# Fitting a minibinder to a TetR family regulator

The surface we are looking at is a patch of helices and loops on a TetR family transcriptional regulator. It offers a proline, a tyrosine, a leucine and several alanines for packing, with charged side chains and exposed backbone among them. An 80-residue helical minibinder was modelled over this patch.

The target: METSTRRDRQRAATVAEIKAAARGLLVEGGAAAVGLRAVARELGLTAPALYRYFASHDDLIAAVVADLYDELTAYLVAVRDTGADLGEQLFLVAGGLRTWALDHPAEFGLLFGAPVPNPHADDHDLTPSHQAAMRFGAVFKDLVAQVYRQQPFASPPEEELGAELVQQLRRKSDVFDEMPPGAVYLALTYWTRLYGLICMEVFGQLHWALEDAGAYFDAQLREIGTALGLDCPPDCPPA

The starting binder: SGGENIPEEEIEKLAKEFKKLHGMEDMPNIVIVLFLKRVAKEMGMSEEELKDFVKNSDEYFDKYEKELSKLWKQALKEAQ

Computed backbone of the complex, before any changes:
Amino acid sequence: METSTRRDRQRAATVAEIKAAARGLLVEGGAAAVGLRAVARELGLTAPALYRYFASHDDLIAAVVADLYDELTAYLVAVRDTGADLGEQLFLVAGGLRTWALDHPAEFGLLFGAPVPNPHADDHDLTPSHQAAMRFGAVFKDLVAQVYRQQPFASPPEEELGAELVQQLRRKSDVFDEMPPGAVYLALTYWTRLYGLICMEVFGQLHWALEDAGAYFDAQLREIGTALGLDCPPDCPPA
Amino acid sequence: SGGENIPEEEIEKLAKEFKKLHGMEDMPNIVIVLFLKRVAKEMGMSEEELKDFVKNSDEYFDKYEKELSKLWKQALKEAQ
């Protein structure tokens, strides 16, 4: 038992060292710089030596992705928990995502900047990286559901959305604590707006219009808050 | 072609060397044996070429990392 526990700690420490080296390469040279050979070289090992820990480049990247989602989630939970009410919590989490993304652009690019590599992988839905992404998404999903439960916000009637879209959104109602399809539609609308804005800012795609996107981001948050029936939090900057 | 049968005893010698060269002494021998068999078969290696792979693995990983990783995963699954 004692030897087994020490061995487990040594393995975990080595795995962490390998992931830290991979993250360092990502920050210095982007996703293309991260390979088993490159990571092994950073650690003074051969590429086969890494097979004790990771069976492939994809497995290593998935492990780094999982850690990054959990780091981001822990950060957002900590920021959320400083909020006095649901509205403030939602504004803090949204602002926190932007802050983290700007502070970690290479890591954000790894999480959000590329297509899902293989949507047909046999165990894709059960992978640690997918499970970590679900935990991240739950921070926003759970807040929006709580906002709706506290006071349902106005949302489009089903008749305005079209049958095919309503069918898909209805399958998500159980996930959103029985929100109707119109409310799920708004949650998705504001997520895509917020996410798209943060992506465009981090990837340097707003400089043609804005020197600094912060005021625009704040204006977008106020608009979303109004649509959800929320008051501006006490520390919300003036318009 | 390089796809001829390599004697089992030669594969086992190379597996021992592979483990030693790459600090993999804790790995089950069967995993390394299965991996080397797959590398030889799927990449069409002669016994001489497999010996070169064992001694100079990083050069092969520079070119064939994805294929080698696939063969490694298959060896792990087969060894279960």
């Amino acid at each position: 038992m004692e030897t087994s526990t020490r061995r487990d700690r040594q393995r975990a420490a080595t795995v962490a060292e390998i992931k830290a080296a991979a993250r360092g390469l990502l920050v210095e040279g982007g996703a293309a710089a991260v390979g088993l050979r490159a990571v092994a070289r950073e650690l003074g090992l051969t590429a086969p030596a890494l097979y004790r820990y990771f069976a492939s480049h994809d497995d290593l990247i998935a492990a780094v992705v999982a850690d990054l989602y959990d780091e981001l989630t822990a950060y957002l939970v900590a920021v959320r928990d400083t909020g006095a009410d649901l509205g403030e919590q939602l504004f803090l989490v949204a602002g926190g995502l932007r802050t983290w993304a700007l502070d970690h652009p290479a890591e954000f690019g790894l999480l959000f900047g590329a297509p899902v590599p293989n949507p047909h992988a046999d165990d894709h839905d059960l992978t640690p990286s997918h499970q970590a992404a679900m935990r991240f998404g739950a921070v926003f999903k759970d807040l929006v559901a709580q906002v709706y439960r506290q006071q349902p916000f106005a949302s489009p009637p089903e008749e305005e959305l079209g049958a095919e879209l309503v069918q898909q959104l209805r399958r998500k109602s159980d996930v959103f604590d029985e929100m109707p399809p119109g409310a799920v539609y708004l949650a998705l609308t504001y997520w895509t707006r917020l996410y798209g804005l943060i992506c465009m800012e981090v990837f340097g795609q707003l400089h043609w219009a804005l020197e600094d996107a912060g005021a625009y981001f704040d204006a977008q948050l106020r608009e979303i808050g109004t649509a959800l029936g929320l008051d501006c939090p006490p520390d919300c900057p003036p318009a | 072609s390089g796809g001829e049968n390599i004697p089992e005893e030669e594969i086992e010698k190379l597996a021992k060397e592979f483990k030693k060269l790459h600090g993999m002494e804790d790995m089950p021998n069967i995993v390394i044996v299965l991996f080397l068999k797959r590398v030889a078969k799927e990449m069409g290696m002669s016994e001489e070429e497999l010996k070169d792979f064992v001694k100079n693995s990083d050069e092969y990983f520079d070119k064939y990392e994805k294929e080698l990783s696939k063969l490694w995963k298959q060896a792990l699954k087969e060894a279960q």

All structures and changes in binding here came from prediction, not from measurement. Each mutant was compared with the parent sequence, the best design up to that point, from which it was made.

## Aspartate 62 to tyrosine, lysine 73 to leucine

We begin with two salt bridges. Binder Asp62 paired with target Arg37, while binder Lys73 paired with target Asp59 and rested on Ala55. With tyrosine and leucine in their places, predicted binding was reduced.

Tyr62 lay against target Leu36, Arg37 and Ala47, but Leu73 found no lasting partner, and binder Glu65 lost its hydrogen bonds to the target backbone. The added packing probably could not repay the lost polar interactions.

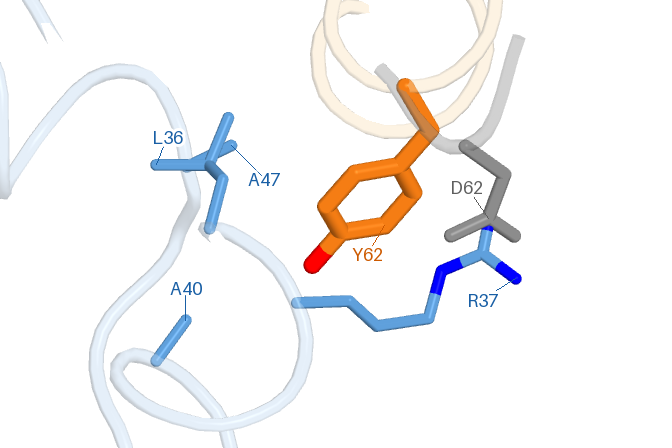
Aspartate 62 to tyrosine, with the old side chain gray, the new one orange, and target Leu36, Arg37 and Ala47 blue. Throughout, dashed lines are the polar contacts of just the one model drawn; only those that persist from model to model count as bonds in the text.

## Glycine 23 to asparagine, leucine 68 to valine

Gly23, in a binder loop, only grazed target Arg52, and Leu68, in helix 4, hardly reached target Tyr51. The two substitutions improved predicted binding, and this mutant became the parent sequence.

Asn23 made a backbone hydrogen bond with Arg52, and Val68 settled against Tyr51. Binder Glu65 also gained hydrogen bonds to target Tyr51 and the backbone of His57. The binder seems to have seated more closely, though either substitution could be responsible.

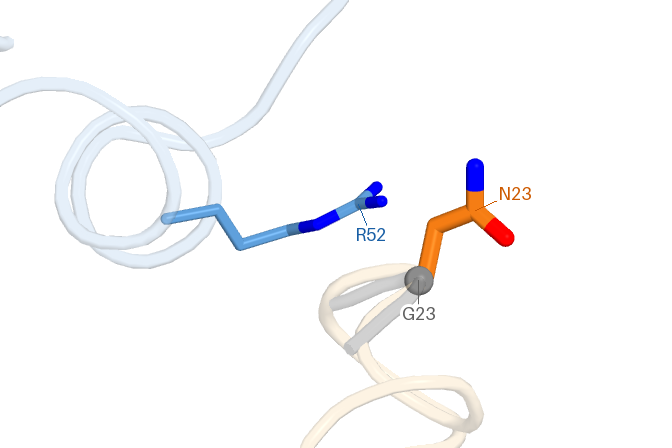
Glycine 23 to asparagine, beside target Arg52.

## Aspartate 58 to glutamine, valine 68 to leucine

Binder Asp58, in helix 3, touched target Thr46 and hydrogen-bonded to the backbone of Ala47. It became glutamine, while Val68, against target Tyr51, returned to leucine. Predicted binding was greatly reduced.

Gln58 kept both contacts, but Leu68 scarcely met Tyr51, and binder Phe61 left Ala47. Looser packing may have contributed, although the two effects cannot be separated.

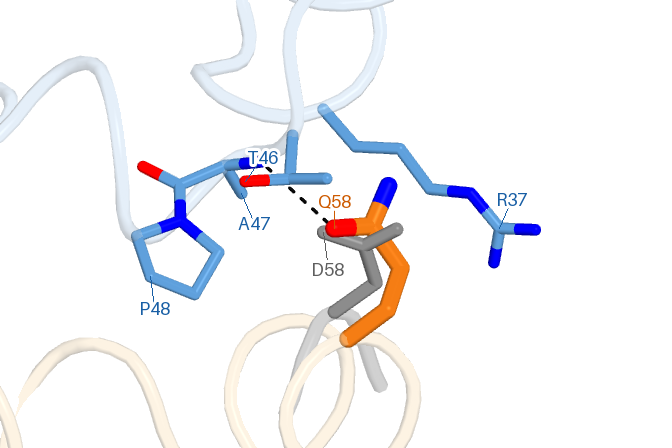
Aspartate 58 to glutamine, near target Arg37, Thr46, Ala47 and Pro48.

## Histidine 22 to tryptophan

Over in helix 1, binder His22 sat against target Thr46 and Pro48 and hydrogen-bonded to the threonine. Tryptophan here reduced predicted binding.

The larger ring touched both residues but lacked the hydrogen bond, and binder Phe18 lost contact with Pro48. Its bulk likely disturbed the neighbours, and gains elsewhere, including a salt bridge from binder Asp58 to target Arg37, did not compensate.

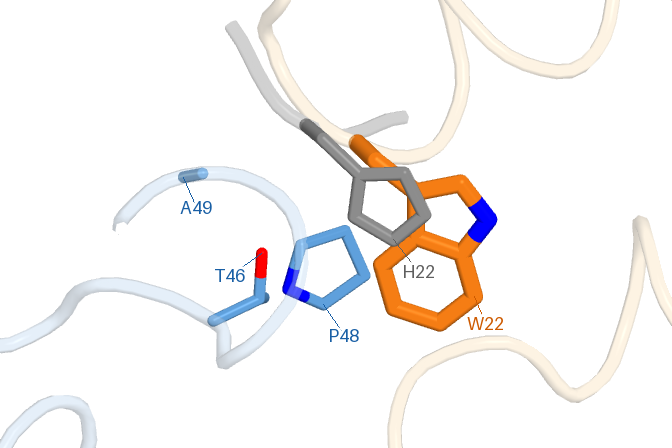
Histidine 22 to tryptophan, with target Thr46, Pro48 and Ala49.

## Phenylalanine 18 to glycine

In the same helix, binder Phe18 leaned on target Pro48. When glycine replaced it, predicted binding was sharply reduced.

Gly18 made no persistent contact, although binder Met24 now reached the proline. Aromatic rings pack well on proline and glycine tends to weaken helices, so both interface and fold may have suffered.

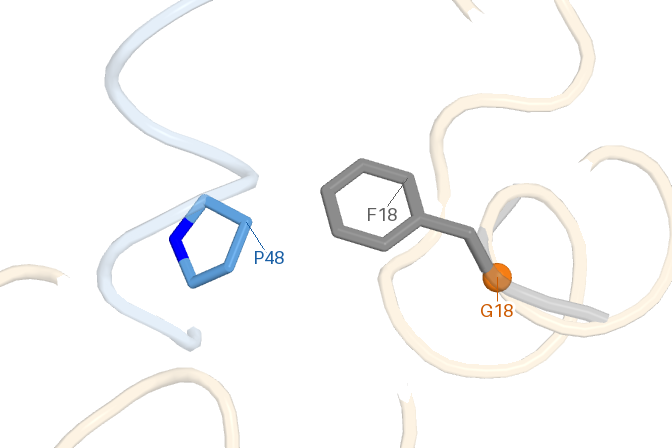
Phenylalanine 18 to glycine, opposite target Pro48.

## Glutamate 65 to tryptophan, lysine 73 to threonine

Binder Glu65, in helix 4, touched target Leu36 and His57 and hydrogen-bonded to Tyr51 and the His57 backbone. Binder Lys73 engaged target Ala55, Ser56 and Asp59. For this double mutant, predicted binding was greatly reduced.

No reliable bound arrangement emerged, so we cannot describe new contacts. Crowding by tryptophan and loss of the lysine's salt bridge are both plausible causes.

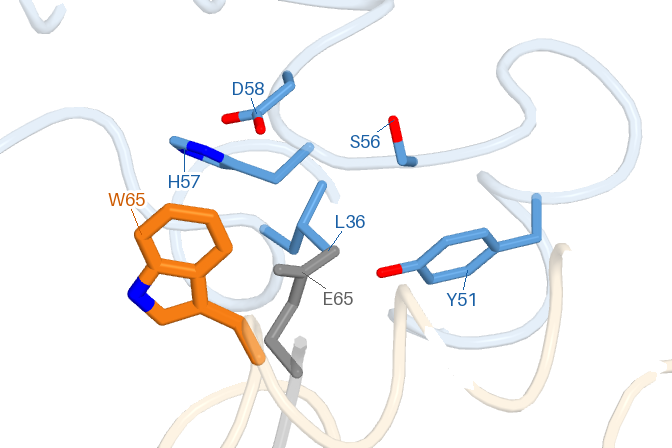
Glutamate 65 to tryptophan, with target Leu36, Tyr51 and His57.

## Glutamate 65 to valine

Here binder Glu65, with its hydrogen bonds to target Tyr51 and His57, was changed alone. The valine mutant had reduced predicted binding.

Val65 still touched His57 but no longer reached target Leu36. Its nonpolar side chain could form neither hydrogen bond, which suggests that reach and polarity mattered here.

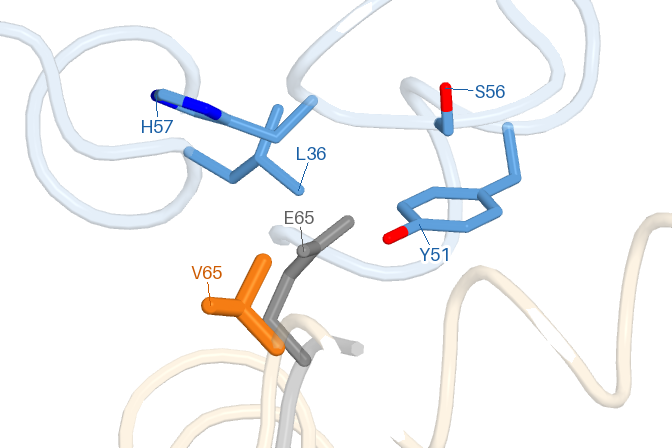
Glutamate 65 to valine, among target Leu36, Tyr51, Ser56 and His57.

## Methionine 24 to glutamine

Back in the loop, binder Met24 lay against target Arg52. Glutamine is similar in length but polar, and it reduced predicted binding by a large margin.

Gln24 hydrogen-bonded to the backbone of target Pro48, while both it and binder Met27 came away from Arg52. Nonpolar packing against that long arginine was apparently worth more than the new bond.

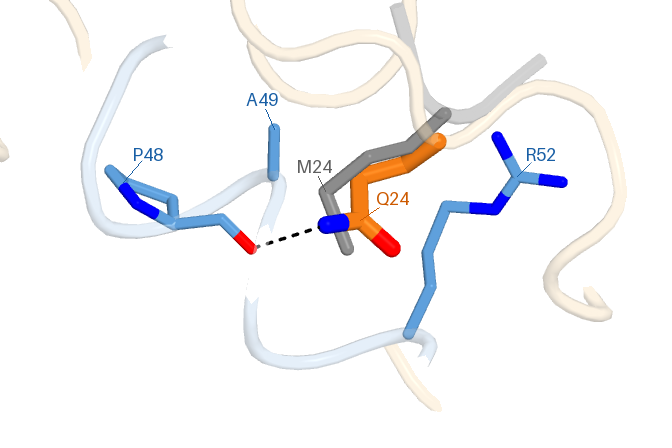
Methionine 24 to glutamine, near target Pro48, Ala49 and Arg52.

## Phenylalanine 18 to leucine, glutamate 65 to arginine

This mutant altered binder Phe18, on target Pro48, together with binder Glu65, beside target Leu36, Tyr51 and His57. Predicted binding was strongly reduced.

The binder could not be placed with confidence. The lost ring, the reversed charge or both might explain that.

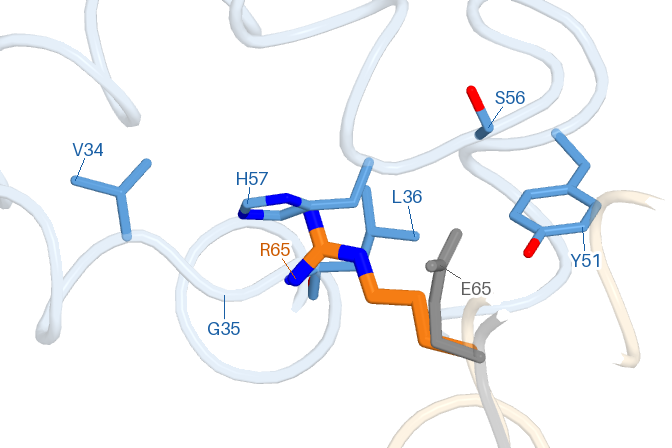
Glutamate 65 to arginine, laid onto the earlier design's pose, with target Leu36, Tyr51 and His57.

## Glutamate 65 to aspartate

Binder Glu65 spanned target Leu36, Tyr51 and His57, and aspartate offered the same charge on a chain one carbon shorter. The result was reduced predicted binding.

Asp65 retained the hydrogen bond to Tyr51 but lost Leu36 and His57 altogether. Charge alone, it appears, could not stand in for length.

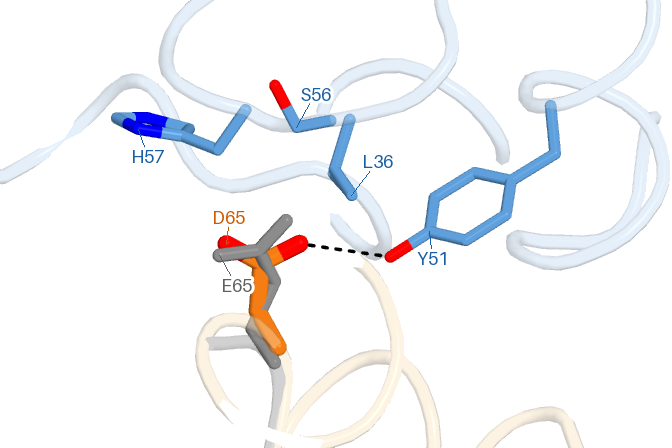
Glutamate 65 to aspartate, with target Leu36, Tyr51, Ser56 and His57.

## Aspartate 58 to isoleucine

Binder Asp58, which touched target Thr46 and bonded to the Ala47 backbone, was now changed by itself. With isoleucine, predicted binding was greatly reduced.

Ile58 met target Thr46 and Pro48 but lost the hydrogen bond, and binder Phe61 and Glu65 also shed contacts. Since the earlier glutamine mutant kept that bond and still fared poorly, aspartate's size or charge may matter too.

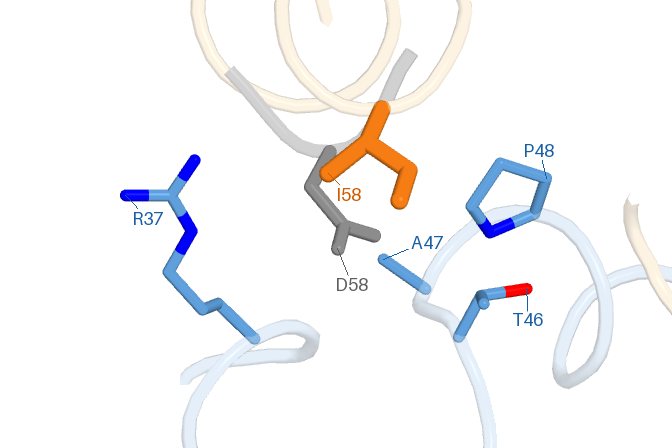
Aspartate 58 to isoleucine, beside target Arg37, Thr46, Ala47 and Pro48.

## Phenylalanine 61 to valine

Binder Phe61, in helix 3, covered target Ala47, Pro48 and Tyr51. With valine there, predicted binding was improved, and this mutant took over as the parent sequence.

Val61 kept those partners and added target Leu36, so the compact side chain probably fitted more comfortably. Binder Glu65 lost its hydrogen bond to Tyr51, suggesting that bond was dispensable.

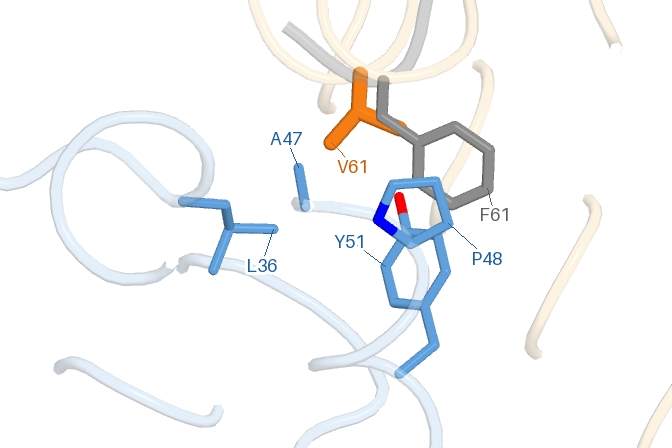
Phenylalanine 61 to valine, among target Leu36, Ala47, Pro48 and Tyr51.

## Tryptophan 72 to leucine

In helix 4, binder Trp72 stretched across target Tyr51 and Ala55. Substituting leucine reduced predicted binding.

Leu72 reached only the tyrosine. The broad indole seems to have covered surface that a smaller side chain could not.

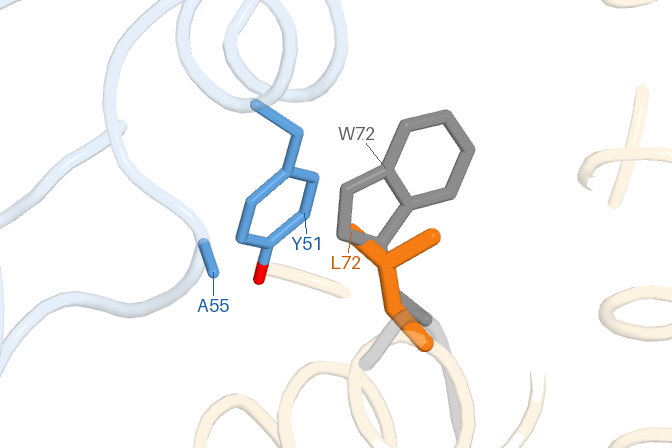
Tryptophan 72 to leucine, with target Tyr51 and Ala55.

## Valine 68 to alanine, tryptophan 72 to tyrosine

Binder Val68 and Trp72 both pressed on target Tyr51, with Trp72 also touching Ala55. Making both smaller left predicted binding greatly reduced.

The modelled complex was too uncertain to read contacts from. Thinner packing around Tyr51 is a reasonable guess, but neither substitution can be singled out.

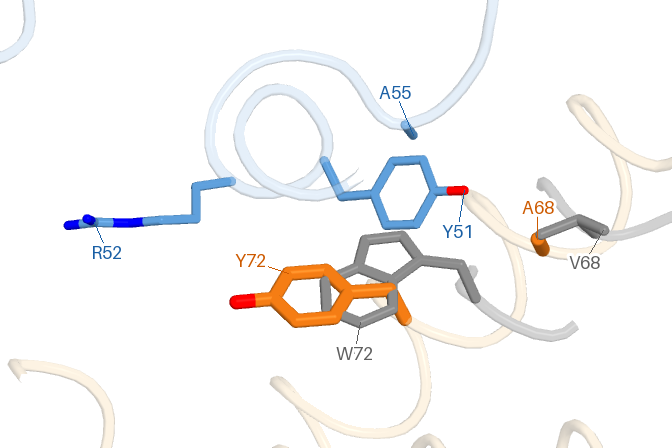
Tryptophan 72 to tyrosine and valine 68 to alanine, near target Tyr51, Arg52 and Ala55.

## Methionine 27 to isoleucine, glutamate 65 to arginine

Met27, in the binder loop, rested on target Arg52, while binder Glu65 touched target Leu36 and His57 and bonded to the latter's backbone. Together these substitutions sharply reduced predicted binding.

Ile27 stayed on Arg52. Arg65 touched and hydrogen-bonded to His57 but lost its backbone and Leu36, and the salt bridge from binder Lys66 to target Asp58 disappeared. The contacts cast suspicion on the arginine, though it was never tried alone.

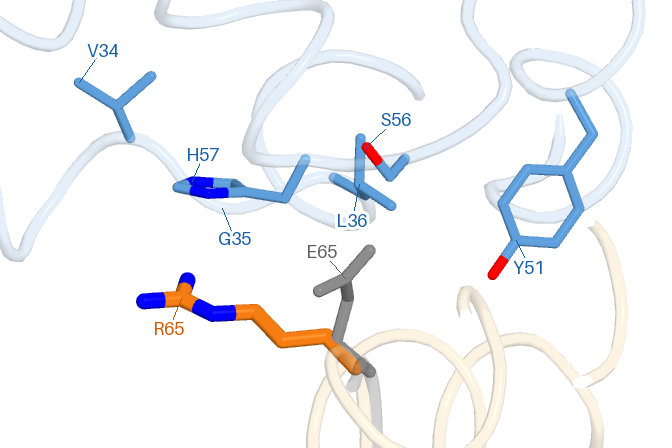
Glutamate 65 to arginine, with target Leu36, Tyr51, Ser56 and His57.

## What this target wants from a binder

The best design carried glycine 23 to asparagine, phenylalanine 61 to valine and leucine 68 to valine. Its predicted binding was improved over the start, and its interface was modelled with confidence.

Its sequence: SGGENIPEEEIEKLAKEFKKLHNMEDMPNIVIVLFLKRVAKEMGMSEEELKDFVKNSDEYVDKYEKEVSKLWKQALKEAQ

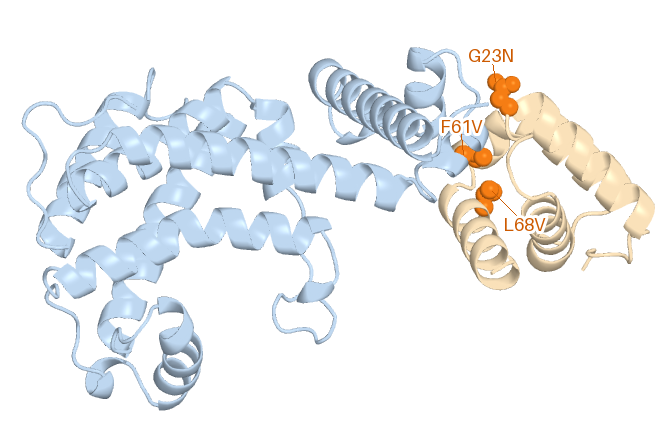
The whole final complex, with the target pale blue, the binder pale orange and side chains that differ from the start as orange spheres.

The predictions favored nonpolar side chains sized to their sites around target Pro48 and Tyr51: aromatic rings at binder positions 18 and 72, and a compact valine at 61. Valine at 68 and asparagine at 23 were favored as a pair. Target Arg52 was best served by a loop that packed against it, with methionine at 24.

Around that packing, they favored binder His22 for target Thr46, binder Asp58 for the Ala47 backbone, and a full-length glutamate at 65 for the His57 backbone. Binder Asp62 and Lys73 also stayed, though they were only tested in double mutants. The predictions argued against shrinking the rings at 18 and 72, adding bulk at 22, making 24 polar, and trading these polar contacts for hydrophobic surface.